# Nanobody substitutions against a DUF3024 protein

The surface this nanobody covers on its target, a bacterial DUF3024 domain-containing protein, spans helices, strands and the loop that ends the chain. Every structure and binding effect described here is computed, not measured.

Target sequence: MIDNKDIISMAEVQIRSFVESKRPQDIEVRKKLDFGYSWDGQTALLFEIRPQWNNPAHILHIEFAKIKYIKSSKQWKLYWRRASGKWEAYEPIPSSDNLQELITEISHDGYGCFFG

Starting nanobody: QVQLVESGGGLVRPGGSLRLSCAASGSELFLYPVGWYRQAPGKQRELVARIGLMNYANYADSVKGRFTISRDNAKNAVYLQMNSLKPEDTAVYYCNARDRRGGGADYWGQGTQVTVSS

Modelled complex:
């Protein structure tokens, strides 16, 4: 098993690749709906990018998934965002030592937790 | 603004099939999660089927295996194929597009009546 530094250094590449795969190809569509992420070296937040309904000049980041690395256990934890704005553990698979397994789960969205 | 118009309802015998359509104008429907809801007289409106931004479908237990939701971006429409219909499926069916832009209300159609009767 490789150390935390190596795991973390590869993680952003995996997250960026996933998010890029979900971005609309059409630039005009991207003005209405796009996807992005943030990464602080431990936690990724994945979000939709949309103009605000009543003020389109304001661009909203609507967070829908959180993926957090736990160094002590070398595990990734996956959370989804409730309508209330609260983060809850994603009960079908709340953690994994394989980040790609969690990304695949988000992509399939079998319970409508991430993409509605 | 998105305007939603449902169609395809009608009277059908038990065991029959209907295909409901939800046509959108004013915006692209693929920008929204879309759901079919139904409301029988004297009952609360209930979710029947939903299709998300990435086209994964989710169904109420009472319709799993009988109903199929699908999205056709070229026609700017969402469909509900209803097979093996039962009297308890009788309701007004509504299409909903969920607004995720903050502060905006969801968009609802006016509904289409489905009646399953001998």
């Amino acid at each position: 098993m490789i150390d935390n530094k190596d795991i973390i250094s590869m993680a952003e590449v995996q997250i960026r690749s996933f998010v890029e795969s979900k971005r609309p190809q059409d630039i005009e569509v991207r003005k209405k709906l796009d996807f992005g992420y943030s990464w602080d070296g431990q936690t990724a937040l994945l979000f939709e990018i949309r103009p605000q309904w009543n003020n389109p000049a304001h661009i909203l980041h609507i967070e829908f998934a959180k993926i957090k690395y736990i160094k002590s256990s070398k595990q990734w934890k996956l959370y989804w965002r409730r309508a209330s704005g609260k983060w809850e553990a994603y009960e079908p698979i709340p953690s994994s030592d394989n980040l790609q397994e969690l990304i695949t789960e988000i992509s399939h969205d079998g319970y409508g937790c991430f993409f509605g | 603004q998105v305007q939603l118009v449902e169609s395809g309802g009608g009277l059908v015998r038990p065991g029959g099939s209907l295909r409901l359509s939800c046509a959108a104008s004013g915006s692209e429907l693929f920008l929204y999660p879309v759901g079919w809801y139904r409301q029988a007289p004297g009952k609360q409106r209930e979710l029947v089927a939903r299709i998300g931004l990435m086209n994964y479908a989710n169904y109420a237990d009472s319709v799993k295996g009988r109903f199929t939701i699908s999205r056709d971006n070229a026609k700017n429409a969402v469909y509900l194929q209803m097979n093996s219909l039962k009297p308890e499926d009788t309701a007004v069916y509504y299409c909903n597009a969920r607004d995720r832009r903050g502060g905006g209300a969801d968009y609802w159609g006016q509904g289409t009546q489905v009646t399953v009767s001998s």

Numbering runs sequentially along each chain, without an antibody scheme. Substitutions are always in the nanobody, and each variant is compared with the baseline, the best design so far.

## R101H

In CDR3, R101 lies against target R50 and W53. Is R101H predicted to favour binding?

Result: Yes, and it becomes the baseline. H101 hydrogen-bonds to target E48 and rests on target R50 and I62. Removing a positive charge beside the target's arginine may help.

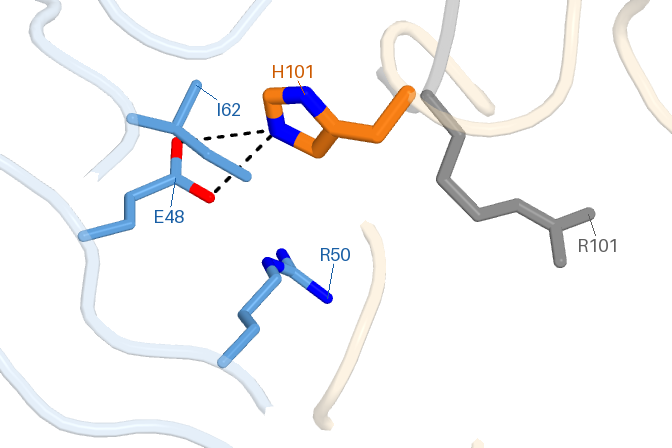
R101H near target E48, R50 and I62, with the old binder overlaid on the new pose (old side chain gray, new orange, target residues blue). Dashes in these pictures mark polar contacts in a single prediction; the text follows the consensus of the predictions, so the two can differ.

## E28D, P33L, M54L and R98Q

In CDR1, E28 pairs with target K32 and P33 touches target F115. CDR2's M54 contacts target F18, K22, F35 and F115, and CDR3's R98 meets target G116. Do these substitutions diminish predicted binding?

Result: Yes, greatly. D28 keeps the salt bridge, but L33 only grazes the target, L54 loses target F18, and Q98 makes no lasting contact. Any of these losses could contribute.

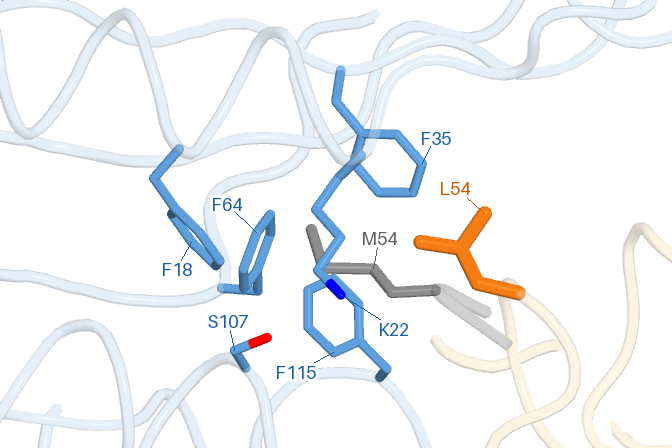
M54L among target F18, K22, F35 and F115.

## M54F and H101N

M54 occupies that largely aromatic patch, while H101 contacts target E48, R50 and I62. Is predicted binding better after M54F and H101N, or not?

Result: Better, and both enter the baseline. F54 lies on target K22, F35 and F115, plausibly suiting its aromatic neighbours. N101 hydrogen-bonds to the backbone of target P51 and W53, so the credit cannot be divided.

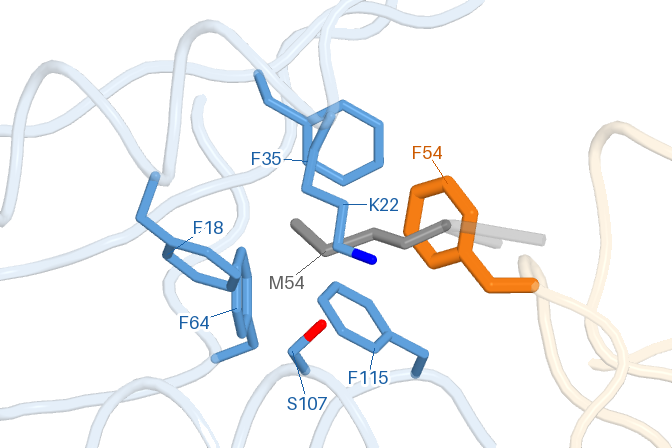
M54F among target F18, K22, F35 and F115.

## G52N and R100K

G52 in CDR2 brushes target F115 and G116. R100 in CDR3 pairs with target E48, lies near like-charged target R50 and bonds to target G116's backbone. Are these substitutions predicted to be favourable?

Result: They are roughly neutral, so the baseline stays. N52 bonds to the backbone of target S107 and H108, and K100 to that of target R81, C113 and F114. The new bonds may merely replace those lost.

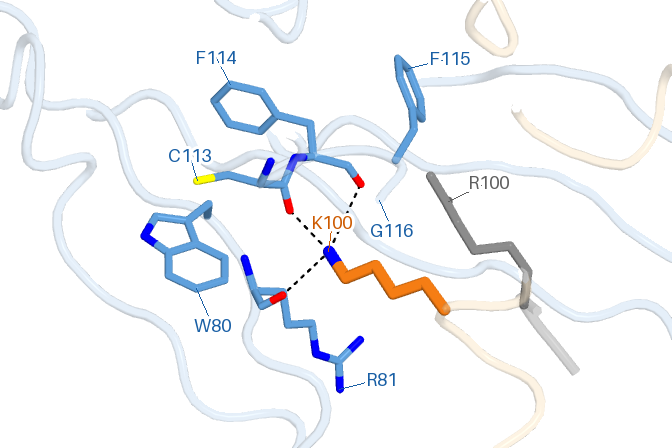
R100K near target R81, C113 and F114, with the old binder overlaid on the new pose.

## L31E and G102V

CDR1's L31 touches target K32 and L33 and makes a backbone hydrogen bond with target R50. CDR3's G102 makes one with target W53. Is modelled binding diminished in this variant?

Result: No, it is about the same, and neither substitution is kept. E31 retains the target K32 and R50 contacts, while V102 meets target G85. N101 also lets go of target W53, suggesting that this contact is dispensable.

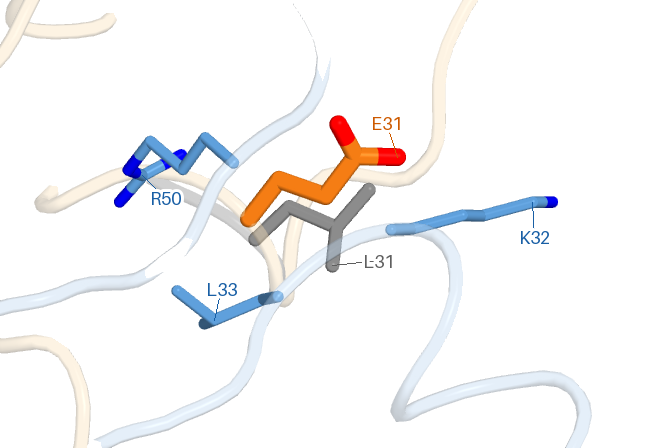
L31E beside target K32, L33 and R50.

## F54P and R100K

F54 covers target K22, F35 and F115, and R100 engages target E48, R50 and G116. Is binding expected to be better after F54P and R100K?

Result: No, it is far worse. K100 keeps the salt bridge, but P54 reaches only target F35. Since R100K was tolerated alongside G52N, the small, rigid proline is the likelier cause.

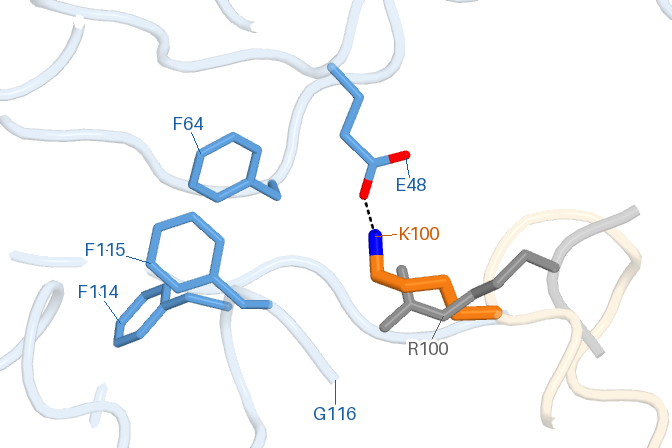
R100K near target E48, F114, F115 and G116.

## Y56N and R98Y

CDR2's Y56 rests on target D109 and G110, while R98 touches target G116 and bonds to its backbone. Do the predictions favour these substitutions?

Result: No, they are unfavourable. N56 hydrogen-bonds to target D109 and G116, but Y98 has no stable contact. Losing arginine at the target's negatively charged C-terminus may matter, as may losing the ring at 56.

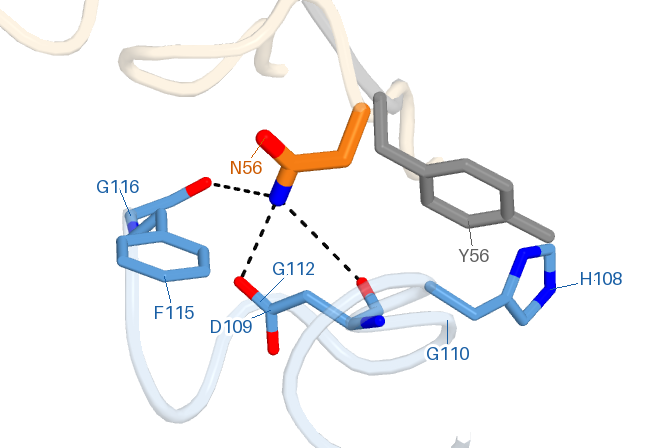
Y56N near target D109, G110 and G116.

## P33T, A57P, R100L and N101H

P33 touches target G116, and CDR2's A57 has no lasting contact. R100 engages target E48, R50 and G116, and N101 meets target R50, P51 and W53. Is predicted binding diminished in this variant?

Result: No, it is enhanced, and all four join the baseline. The pose shifts: T33 bonds to target F115's backbone, L100 covers target F115 and G116, and H101 touches target I62 and R81 while bonding to target F114's backbone. P57 remains out of contact. A closer fit around the target's tail may explain the joint gain.

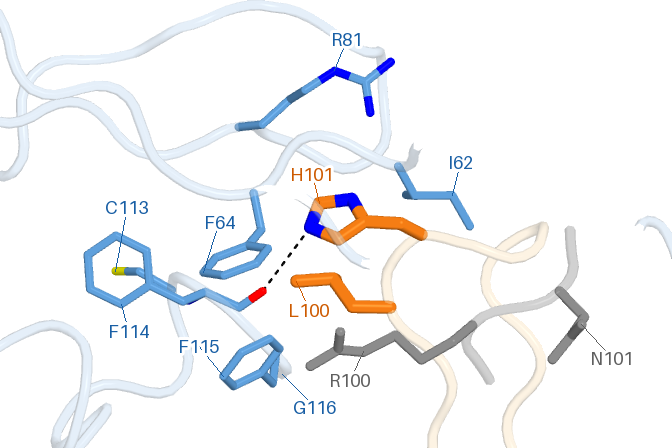
R100L and N101H near target I62, R81 and F114–G116, with the old binder overlaid on the new pose.

## R50T and L53A

In CDR2, the nanobody's R50 bonds to the backbone of target D109 and G110, while L53 sits on target F35, E48 and F115. Is modelled binding better after these substitutions, or not?

Result: It is far worse, and the complex cannot be placed reliably. Shortening both side chains probably removes polar and hydrophobic support together.

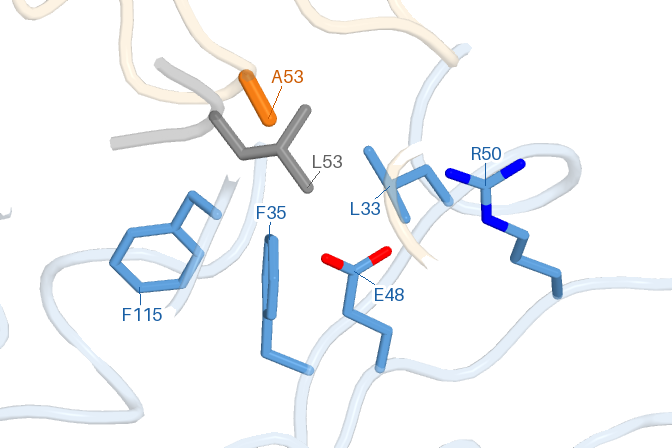
L53A near target F35, E48 and F115.

## L100K

L100 lies over target F115 and G116. Is L100K predicted to be favourable?

Result: It is about neutral, so leucine stays. K100 keeps those contacts, touches target R82 and bonds to the backbone of target R81, C113 and F114. The cost of burying a charge may offset these bonds.

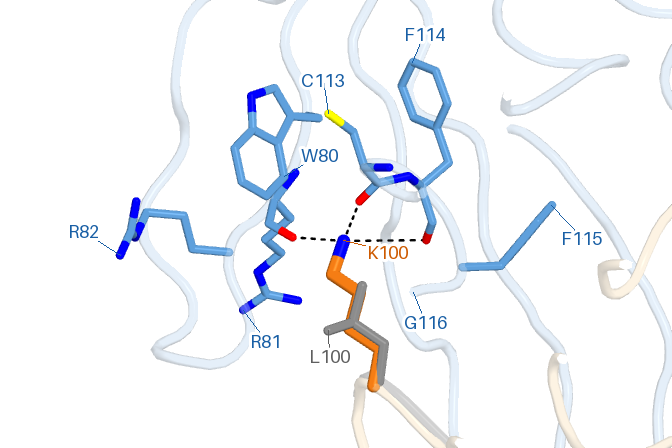
L100K near target R81, R82 and C113–G116.

## L100F

Starting again from leucine on target F115 and G116, does L100F diminish expected binding?

Result: No, it is essentially unchanged, and the baseline stands. F100 adds target F114, while H101 loses target R81. Position 100 appears to accept quite different long or bulky side chains.

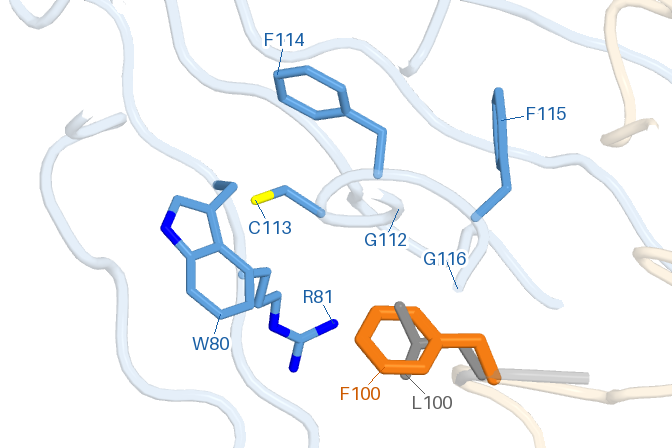
L100F beside target F114, F115 and G116.

## F54Q, Y56T, N58T and H101D

F54 now nestles among target F18, K22, F35, F64, I106, S107 and F115. Y56 and its CDR2 neighbour N58 contact target H108, and H101 meets target I62, R81 and F114. Is predicted binding better in this variant?

Result: No, it is much worse. In a shifted pose, Q54 keeps only target K22, F35 and F115. T56 meets target D109, T58 target Y111, and D101 only target I62. Poorer filling of the hydrophobic pocket is one plausible cause.

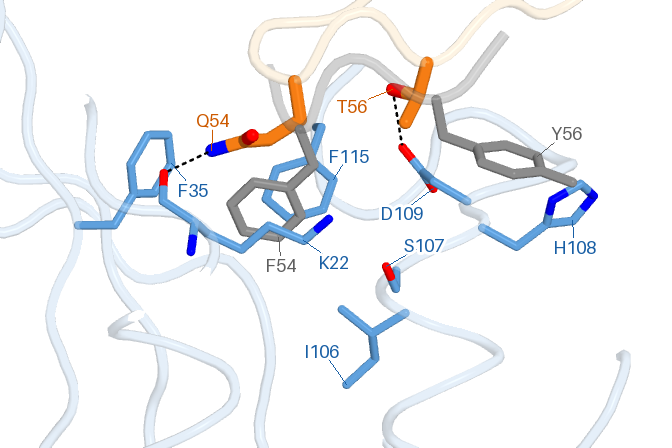
F54Q and Y56T near target K22, F35, D109 and F115.

## F30W, L31T, L53V and D99L

CDR1's F30 covers target V29, K32 and L33, and L31 meets target K32 and R50. L53 contacts target F35, E48 and F115, while CDR3's D99 sits near like-charged target E48. Are these substitutions predicted to be favourable?

Result: No, they are strongly unfavourable. W30 keeps its partners and L99 meets target R50, but T31 loses target K32 and V53 loses target F35 and E48. T33 also disengages. The lost packing may outweigh any relief of charge repulsion.

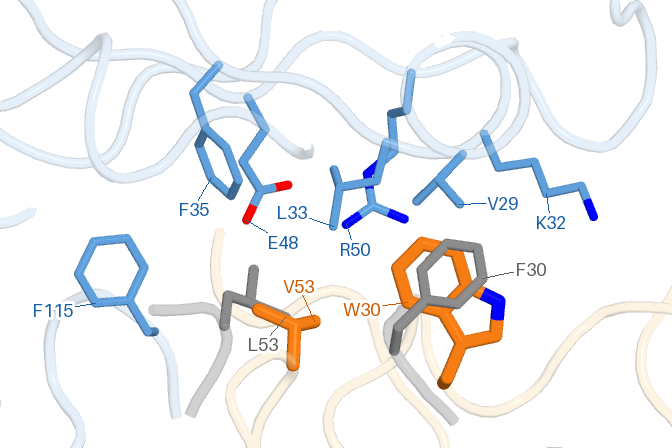
L53V and F30W near target V29, K32, L33, F35 and F115.

## T33L

T33 bonds to target F115's backbone and touches target G116. Does T33L diminish modelled binding?

Result: Yes, sharply. L33 scarcely reaches either residue, and L53, F54 and R98 also lose contacts. Earlier baselines managed with proline and no such bond, so leucine's bulk probably matters too.

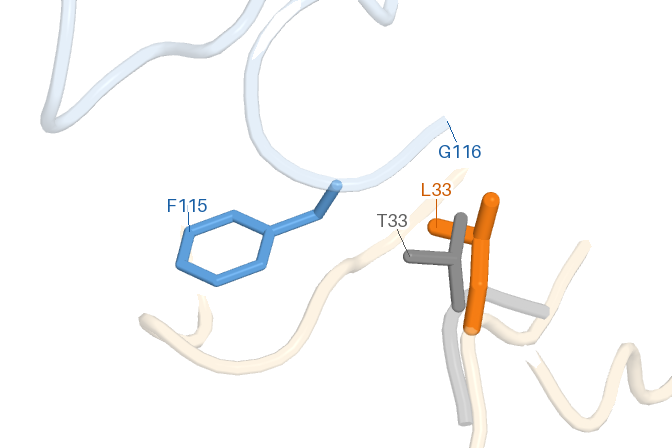
T33L beside target F115 and G116.

## T33I, Y56F, R98L and L100R

T33 and L100 contact target F115 and G116, Y56 touches target H108, and R98 touches target G116. Is predicted binding better after these substitutions, or not?

Result: It is far worse. F56 meets target K22, S107 and F115, and R100 pairs with target E48. However, I33 lacks the hydrogen bond and L98 has no lasting contact, so a weakened hold on the target's tail may be responsible.

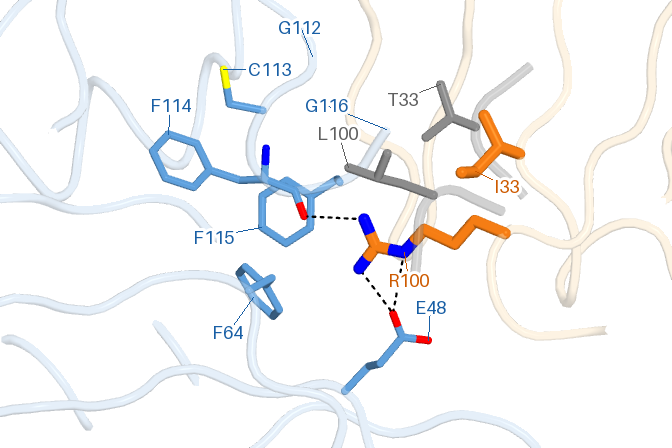
L100R and T33I near target E48 and F114–G116.

## F30T, L31V, L53S and F54H

F30 and L31 cover the region around target K32, while L53 and F54 pack around target F35 and F115. Do the predictions favour this variant?

Result: No, it fares far worse and yields no trustworthy pose. Smaller or more polar side chains probably weaken both hydrophobic contact areas at once.

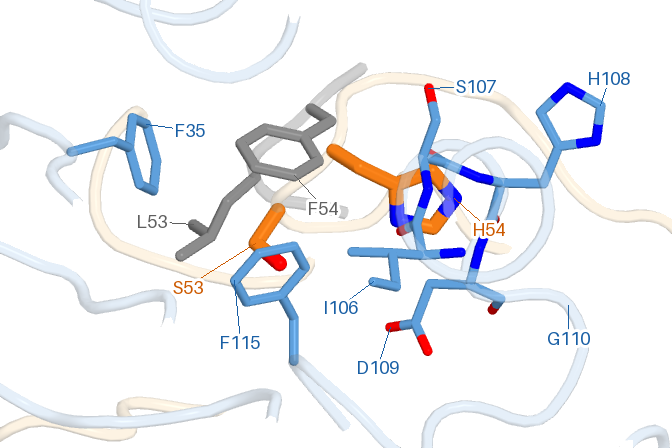
F54H and L53S near target F35, I106 and F115, with the variant overlaid on the earlier design's pose.

## What the target wants from a binder

The best design carries P33T, M54F, A57P, R100L and R101H. Its predicted binding is far better than the starting nanobody's, with a confidently modelled interface.

Final nanobody: QVQLVESGGGLVRPGGSLRLSCAASGSELFLYTVGWYRQAPGKQRELVARIGLFNYPNYADSVKGRFTISRDNAKNAVYLQMNSLKPEDTAVYYCNARDLHGGGADYWGQGTQVTVSS

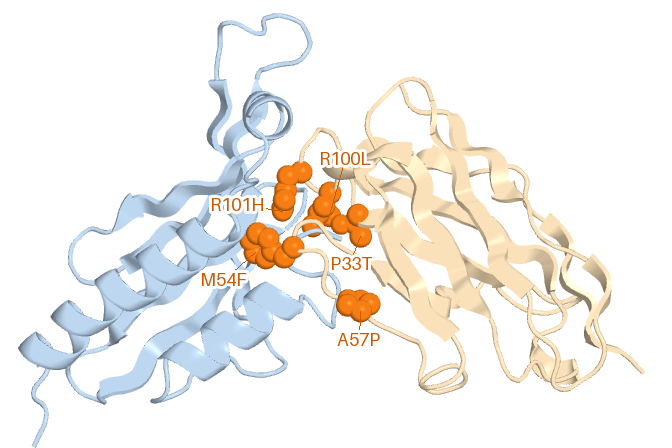
The final complex, with the target pale blue, the nanobody pale orange and side chains that differ from the start as orange spheres.

The predictions favour hydrophobic packing around target F35 and F115, supplied by leucine at nanobody position 53 and phenylalanine at 54. Around the target's tail, they favour a small hydrogen-bonding threonine at 33, arginines at 50 and 98, and histidine at 101. Nanobody F30 and E28 add packing and a salt bridge at target K32, and Y56 and N58 hold target H108. Position 100 is flexible, accepting leucine, lysine or phenylalanine.

The clearest thing to avoid is leucine at 33. Variants that shrink L53, put a nonaromatic or polar residue in place of F54, or replace R98 also have poorer predicted binding, although those substitutions always come with others.